A binder for this site has to solve several chemical problems at once. The target offers a greasy helix face next to acidic side chains, a polar strand, and loops whose backbone is open to hydrogen bonding. One binding surface must supply oily bulk, positive charge and polar groups, each in its own place. The target is the Fe-S metabolism associated protein SufE from Actinobacillus delphinicola, and the binder is a nanobody. Every structure and every outcome here is a model's computed opinion of the interface; none was measured at the bench. Residues are numbered straight along each chain, not by an antibody scheme.

The target sequence: MLKEKLQNATNWQERFRLLIQASKNLPIPSEQEREEMEEIHGCEARLWWQMEKNATGLQFKAYSEARIMNGILFLLLEELNGMPLSAIKTFSLDSFFEKNGILQNLSQTRRLGLKEIEKRLQQAEYC

The starting nanobody, which is the first parent sequence: QVQLVESGGGLVQAGGSLRLSCAASGIISSITYYAWYRQDPGKQRALVARIRSSGYTYYDDSVKGRFTISRDNAKNTVHLQMNSLKPEDTAVYYCNAFSLPRWKHYWGQGTQVTVSS

A model of the two together, with the target as the first chain:
């Protein structure tokens, strides 16, 4: 649903609004939960990442102190959760964000944070 | 606050077909994906098929080409069309849903599928 709305949008202002609205749907981890997550450094706003393995496979959590970044993370996590391992390991964030009209408007520091997430996806394993 | 109720299981001869249905109710607008799992006695549940909100589908290799997962958003139902059934398809089948906003999995009660030779 969010992905379809972004692809149908005609400008960044509309996409920005959609992402801000979507940010409200990203689960907010407690302080204790954040301590169990990995903090990704090098971003302007703090960014946390976690990959969980359970009976249903791989599931992904993420959170940022920046609202627009949480919208971007929600879009990303909605795509990733439920993917098979092979698709996760070859997932291209640049292609995904370009298709959704986001890539061109990402700041340098946001791109760095997302690239760190991509590296972790490429190394994902069930074990 | 999501309830999943499976139906459509039963006894069928090898080579036959069944259509499993999963009716979803409650707060379902946030569901990220639906899936069907199977469970053999004494074993862990195993993924059979998954359908994402985007429409993208995944199948276990053992059922690929024979089973089709689909969803009807208007009726809030998910289906598993099971064709060319084999005795090894005999199991309890469970409907599963995952909600990213709630970070929660939901499970149905299961429906028995028995394939006789």
């Amino acid at each position: 649903m969010l992905k379809e709305k972004l692809q149908n949008a005609t400008n960044w202002q509309e996409r920005f609004r959609l992402l801000i609205q979507a940010s409200k749907n990203l689960p907010i981890p407690s302080e204790q939960e954040r301590e169990e997550m990995e903090e990704i450094h090098g971003c302007e706003a703090r960014l946390w990442w976690q990959m969980e393995k359970n009976a249903t496979g791989l599931q992904f959590k993420a959170y940022s102190e920046a609202r627009i970044m949480n919208g971007i993370l929600f879009l990303l996590l909605e795509e990733l959760n439920g993917m098979p391992l092979s698709a996760i390991k070859t997932f291209s964030l640049d292609s995904f964000f370009e298709k959704n009209g986001i890539l061109q408007n990402l700041s340098q520091t946001r791109r760095l944070g997302l690239k760190e997430i991509e590296k972790r996806l490429q190394q994902a394993e069930y074990c | 606050q999501v309830q999943l109720v499976e139906s459509g299981g039963g006894l069928v001869q090898a080579g036959g077909s069944l259509r499993l249905s999963c009716a979803a109710s409650g707060i379902i607008s946030s569901i990220t994906y639906y899936a069907w799992y199977r469970q053999d006695p004494g074993k862990q549940r195993a993924l059979v098929a998954r359908i994402r909100s985007s429409g993208y589908t995944y199948y276990d290799d053992s059922v690929k080409g024979r089973f089709t997962i689909s969803r009807d958003n208007a009726k809030n139902t998910v289906h598993l069309q099971m064709n060319s059934l084999k005795p090894e398809d005999t199991a309890v089948y469970y409907c599963n849903a995952f909600s990213l906003p709630r970070w929660k999995h939901y499970w149905g009660q299961g429906t028995q599928v028995t394939v006789s030779s």

What happens if the binder's L100, in CDR3, loses its whole side chain through the edit L100G?

Predicted affinity decreases sharply, and the parent sequence stays as it is. In the parent, L100 sits against the target's F74, L77 and E78. The model cannot settle on a pose for the glycine variant, so no new contacts can be read. The likely reason is lost greasy bulk beside F74 and L77.

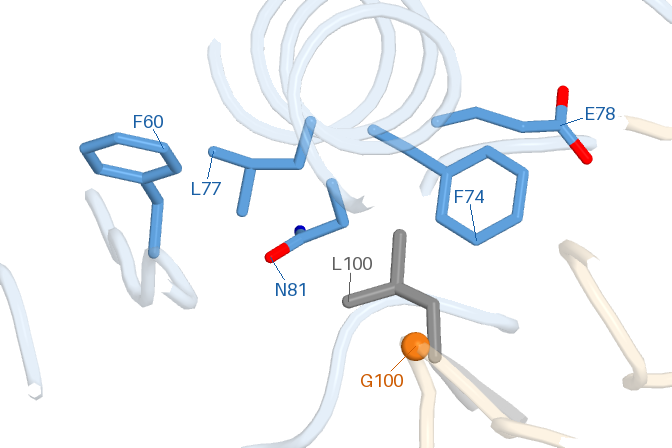
Close-up of L100G laid onto the parent's pose, near target residues F74, L77 and E78, with the old side chain gray, the new one orange and the target blue. Here and below, any dashes link polar atoms that lie close in one sampled model; the text counts only contacts that most of the models share.

R52, in CDR2, lies beside two target glutamates. Can an aromatic ring replace its charge, as in R52Y?

The predicted effect is strongly negative, and the edit is dropped. R52 forms a salt bridge with the target's E79 and hydrogen-bonds to the backbone of E78, E79 and N81. With tyrosine, the model gives no dependable placement. Tyrosine carries no positive charge to answer the glutamates, which probably matters here.

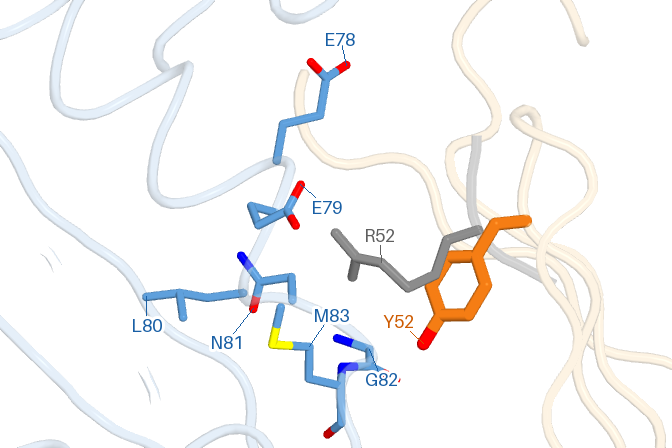
Close-up of R52Y with target residues E78, E79 and N81.

Three CDR3 edits now arrive together: F98L + L100G + P101L. How does the loop fare when its oily side chains are reshuffled?

This variant is predicted to impair binding severely, so the parent sequence is kept. F98 touches the target's Q59 and N81, L100 meets F74, L77 and E78, and P101 rests on N25 and F74. None of the replacements is placed reliably. L100G alone already brings a large predicted loss, so the other two edits cannot be judged from this variant.

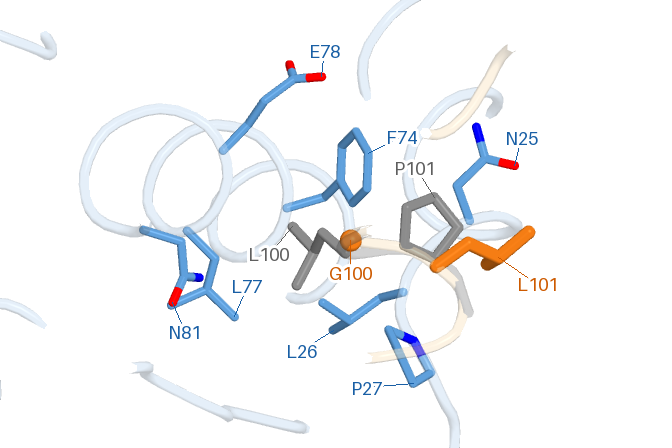
Close-up of L100G and P101L laid onto the parent's pose, near target residues N25, F74 and L77.

Y33, in CDR1, lies over the target's N81 and G82. Is a small polar side chain enough there, as in Y33S?

The model predicts a large loss, and the edit is not carried forward. Serine keeps a hydroxyl but has no ring to cover N81 and G82, and its pose is too uncertain to show what it touches. The missing aromatic surface is a reasonable explanation.

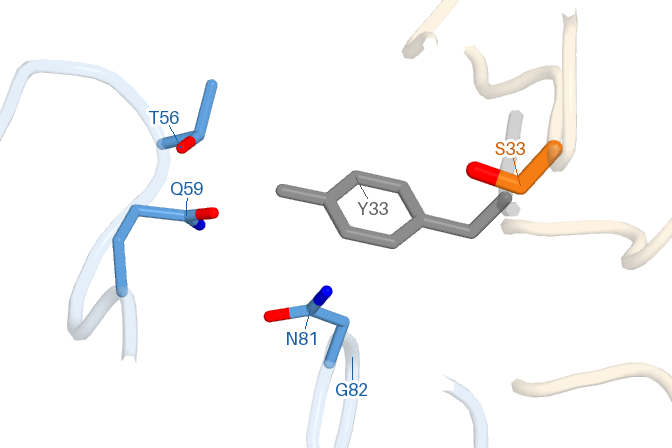
Close-up of Y33S with target residues Q59, N81 and G82.

At the edge of CDR3, P101 touches the target's N25 and F74. What does the smaller, more polar serine do in P101S?

Predicted affinity is essentially unchanged, and the parent sequence stays in place. S101 keeps the contact with N25 but gives up F74. The contact with F74 through this position may therefore count for little.

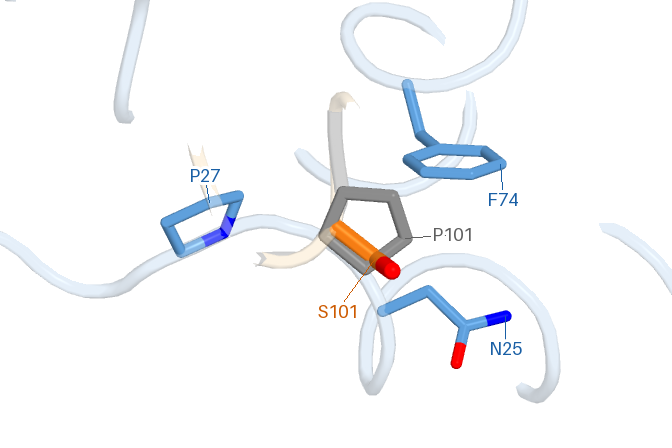
Close-up of P101S with target residues N25, P27 and F74.

Could Y33P + R52M work, with a rigid residue in CDR1 and an uncharged, flexible one in CDR2?

The predicted effect is strongly negative, and neither edit is kept. Y33 had covered N81 and G82, while R52 had supplied the salt bridge to E79 and the backbone hydrogen bonds. The pose is unreliable, so the blame cannot be divided. The pair does remove both an aromatic ring and a positive charge.

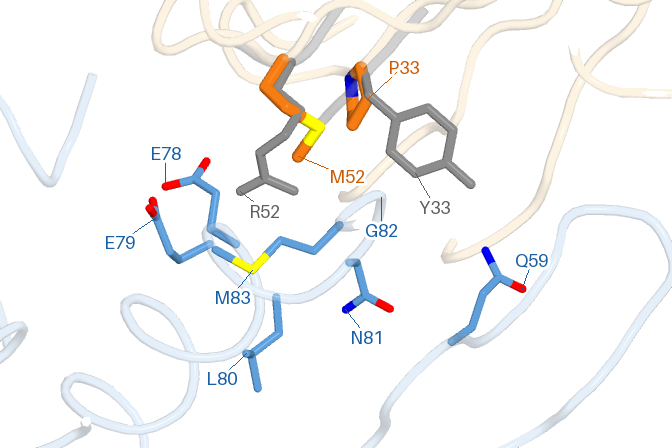
Close-up of Y33P and R52M laid onto the parent's pose, near target residues E78, E79, N81 and G82.

Next come two CDR3 edits, L100V + W103Q. Will a slightly smaller oily residue and a polar one serve in these places?

They are predicted to impair binding by a wide margin, so the parent sequence does not change. L100 meets F74, L77 and E78, and W103 lies along the target's Q59, F60 and K61. No trustworthy contacts emerge for the new pair. Valine is smaller than leucine and glutamine lacks a ring, but this variant cannot say which matters more.

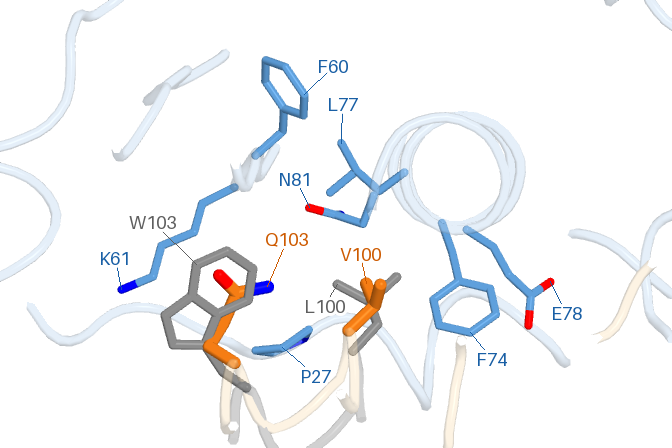
Close-up of L100V and W103Q laid onto the parent's pose, near target residues F60, K61, F74 and L77.

H105, in CDR3, hydrogen-bonds to the target's T56 and Q59. What if a smaller polar residue takes over, as in H105N?

A large predicted gain follows, and H105N enters the parent sequence. N105 keeps the hydrogen bond to Q59 but loses its contacts with T56. Elsewhere, Y33 gains a hydrogen bond to Q59 and W103 reaches E52. Perhaps the smaller side chain lets its neighbors settle better around Q59.

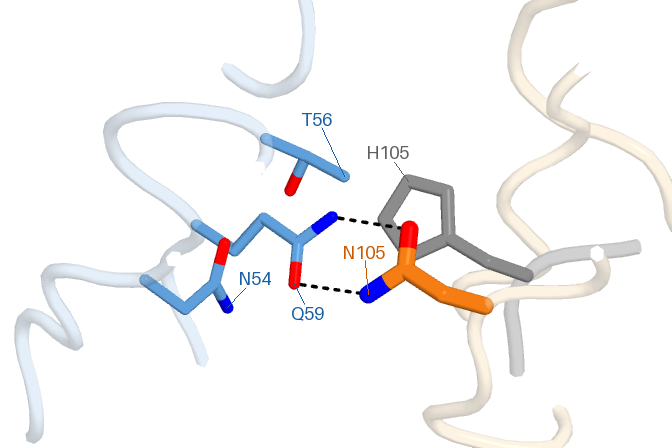
Close-up of H105N with target residues N54, T56 and Q59.

Can Y33R + Y58L replace two tyrosines, one with a charged chain and the other with an oily one?

Predicted affinity drops steeply, and both tyrosines stay. Y33 touches N81 and G82 and hydrogen-bonds to Q59, while Y58, in CDR2, covers the target's G82, M83 and P84. The variant has no pose worth reading. Both edits remove an aromatic ring, a plausible shared weakness, though their effects are not separated.

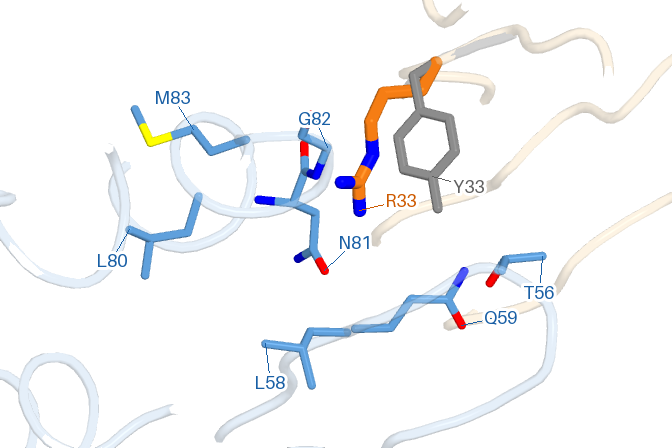
Close-up of Y33R laid onto the parent's pose, near target residues Q59, N81 and G82.

F98 touches the target's Q59 and N81. Does it need to be aromatic, or will another oily side chain do, as in F98I?

The single edit brings a large predicted loss, and F98 remains. Isoleucine is still greasy, yet the model no longer places the interface with confidence. This suggests that the flat ring, not oiliness alone, suits these two polar residues.

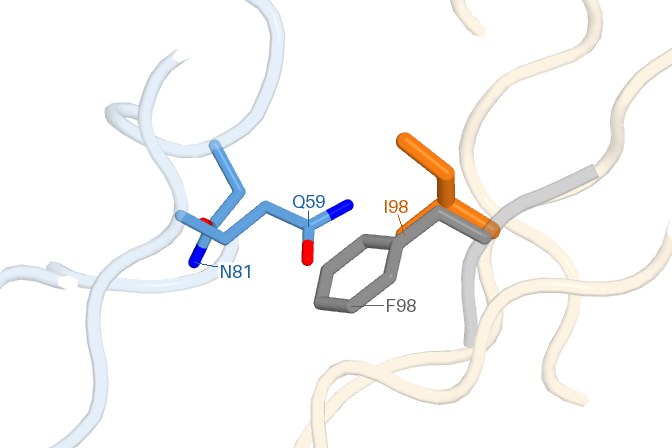
Close-up of F98I laid onto the parent's pose, near target residues Q59 and N81.

What comes of R52K + P101R + W103F, where one edit keeps a positive charge, one adds a charge and one trades a large ring for a smaller one?

The trio is predicted to improve binding, and all three edits join the parent sequence. K52 still hydrogen-bonds to the backbone of E78 and E79, now with N81 as well, although the salt bridge to E79 is no longer seen. R101 gains a hydrogen bond to N25 in place of the contact with F74. F103 keeps Q59, F60 and K61 but lets go of E52. Charge at 52 and aromaticity at 103 both survive, which may be why these edits are tolerated; the source of the gain is not isolated.

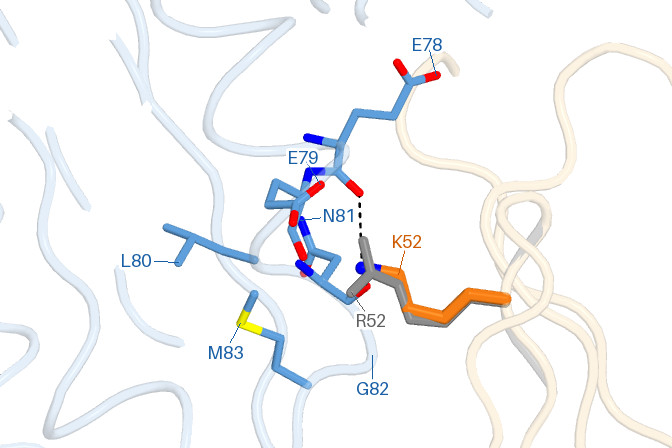
Close-up of R52K with target residues E78, E79, N81 and G82.

Are two arginines dispensable, as R50S + R101L would have it?

Predicted affinity decreases, plainly but not drastically, and both arginines stay. R50, in CDR2, hydrogen-bonds to the backbone of T56 and touches G82; S50 instead hydrogen-bonds to the backbone of G82. L101 still touches N25 but cannot hydrogen-bond to it through its side chain. T32 gains contact with E78, which evidently does not compensate. The shorter, uncharged S50 may reach less of the target, but the two edits are not separated.

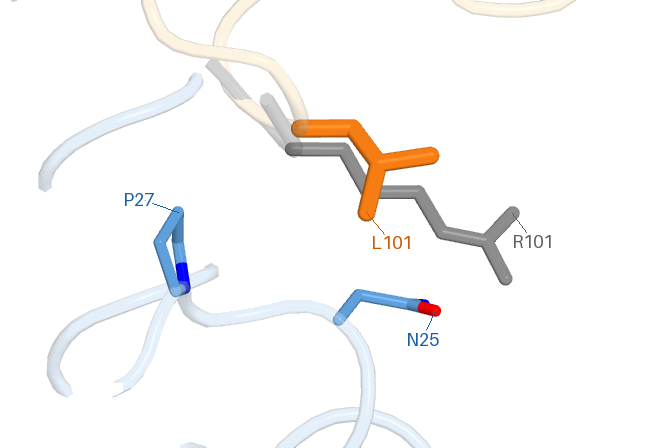
Close-up of R101L with target residues N25 and P27.

What if position 101 returns to proline while its neighbor becomes aromatic, in R101P + R102Y?

The predicted effect is positive, and both edits are carried forward. P101 regains F74 and gives up the hydrogen bond to N25. R102 had only a marginal contact with P27, and Y102 has no lasting contact with the target at all. The listed contacts do not explain the gain, nor show which edit brings it.

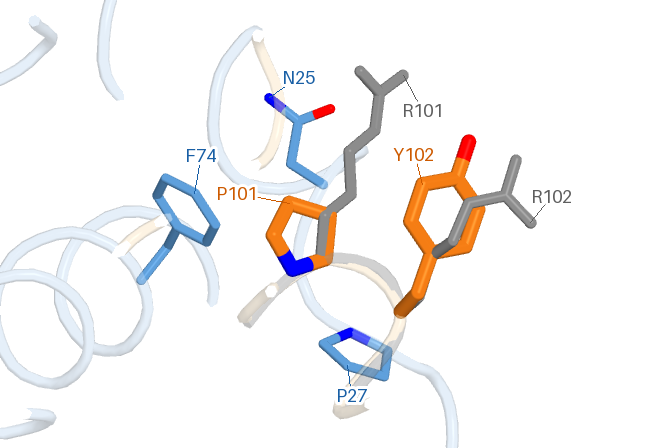
Close-up of R101P and R102Y with target residues N25, P27 and F74.

How do three edits in CDR1 and CDR2 behave together: Y33D + R50K + S53A?

They are predicted to impair binding badly, and the parent sequence holds. D33 loses the hydrogen bond to Q59 and has only fleeting contact with N81 and G82. K50 still touches G82 but no longer hydrogen-bonds to the backbone of T56. A53 picks up M1 and N105 picks up T56, while K52 loses G82 and Y56 loses P84. Replacing the ring at 33 with a small acid is a likely contributor, not a proven one.

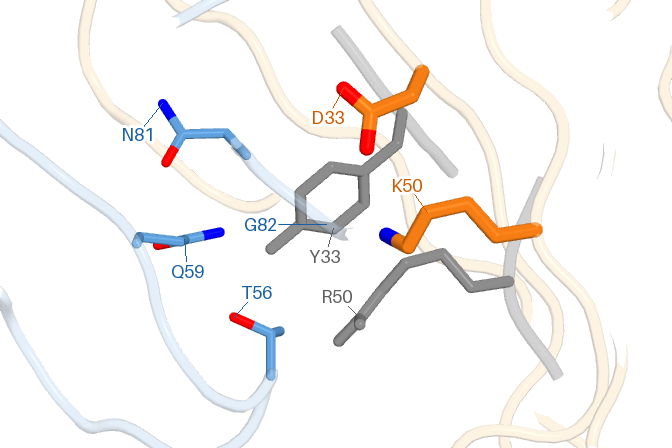
Close-up of Y33D and R50K with target residues T56, Q59, N81 and G82.

Will K52L + Y58A hold CDR2 in place with a greasy chain and a minimal one?

The model sees a large predicted loss, and neither edit is adopted. L52 keeps G82 but loses every hydrogen bond to the backbone of E78, E79 and N81. A58 loses P84, as does the neighboring Y56, and P101 lets go of F74; N105 gains T56. An uncharged side chain beside two glutamates probably hurts, though Y58A may share the cost.

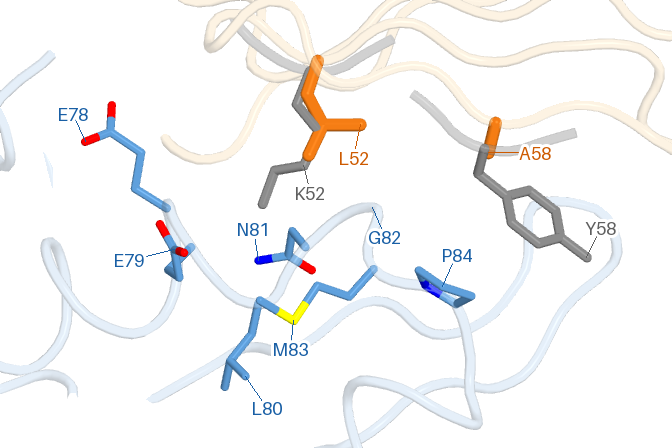
Close-up of K52L and Y58A with target residues E78, E79, N81 and P84.

And if F98 is stripped back to glycine, as in F98G?

Predicted affinity falls sharply once more, and F98 stays. The phenylalanine's contacts with Q59 and N81 have no counterpart that the model can place with confidence. Glycine offers no ring, which is consistent with the idea that this spot needs one.

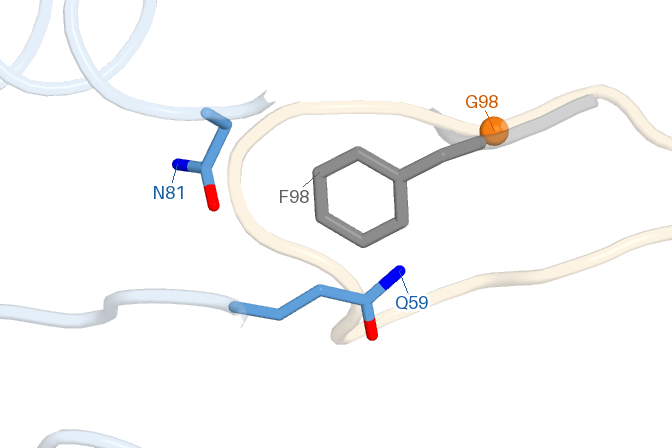
Close-up of F98G laid onto the parent's pose, near target residues Q59 and N81.

The best design overall is therefore the parent sequence that came out of R101P + R102Y. Relative to the start it carries R52K + W103F + R102Y + H105N, and it has a large predicted gain: QVQLVESGGGLVQAGGSLRLSCAASGIISSITYYAWYRQDPGKQRALVARIKSSGYTYYDDSVKGRFTISRDNAKNTVHLQMNSLKPEDTAVYYCNAFSLPYFKNYWGQGTQVTVSS

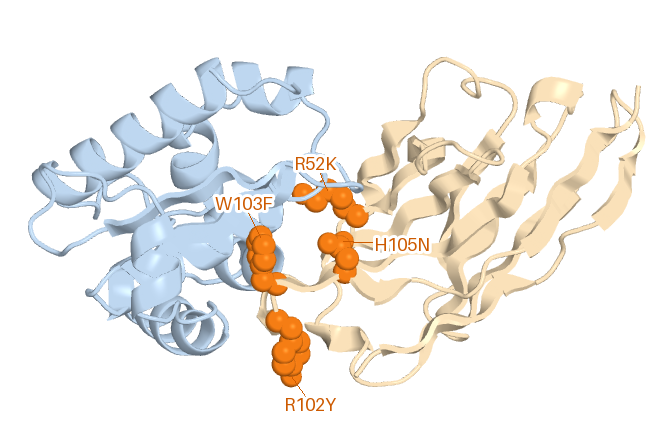
The whole final complex, with the target pale blue, the binder pale orange and the side chains that differ from the start as orange spheres.

For this target, the predictions favor a binder with aromatic rings at 33 and 98. Single edits support both: Y33S and F98I each bring a large predicted loss. At 100 they favor leucine against F74 and L77; glycine alone fails, and valine fails only in company with W103Q. At 52 they favor a positive charge beside E78 and E79. Tyrosine alone is costly there, methionine and leucine do poorly in pairs, and lysine appears in a trio that gains.

At 105, a small polar asparagine facing Q59 is favored over histidine, and that edit stands alone. Other preferences are less certain because the edits came together: an aromatic residue at 103, arginine at 50 and tyrosine at 58. Position 101 is more forgiving, since proline and serine come out level, while the benefit of tyrosine at 102 is neither isolated nor explained by contacts. The things to avoid, as far as these predictions go, are trimming L100, removing the rings at 33 or 98, and leaving position 52 without its positive charge.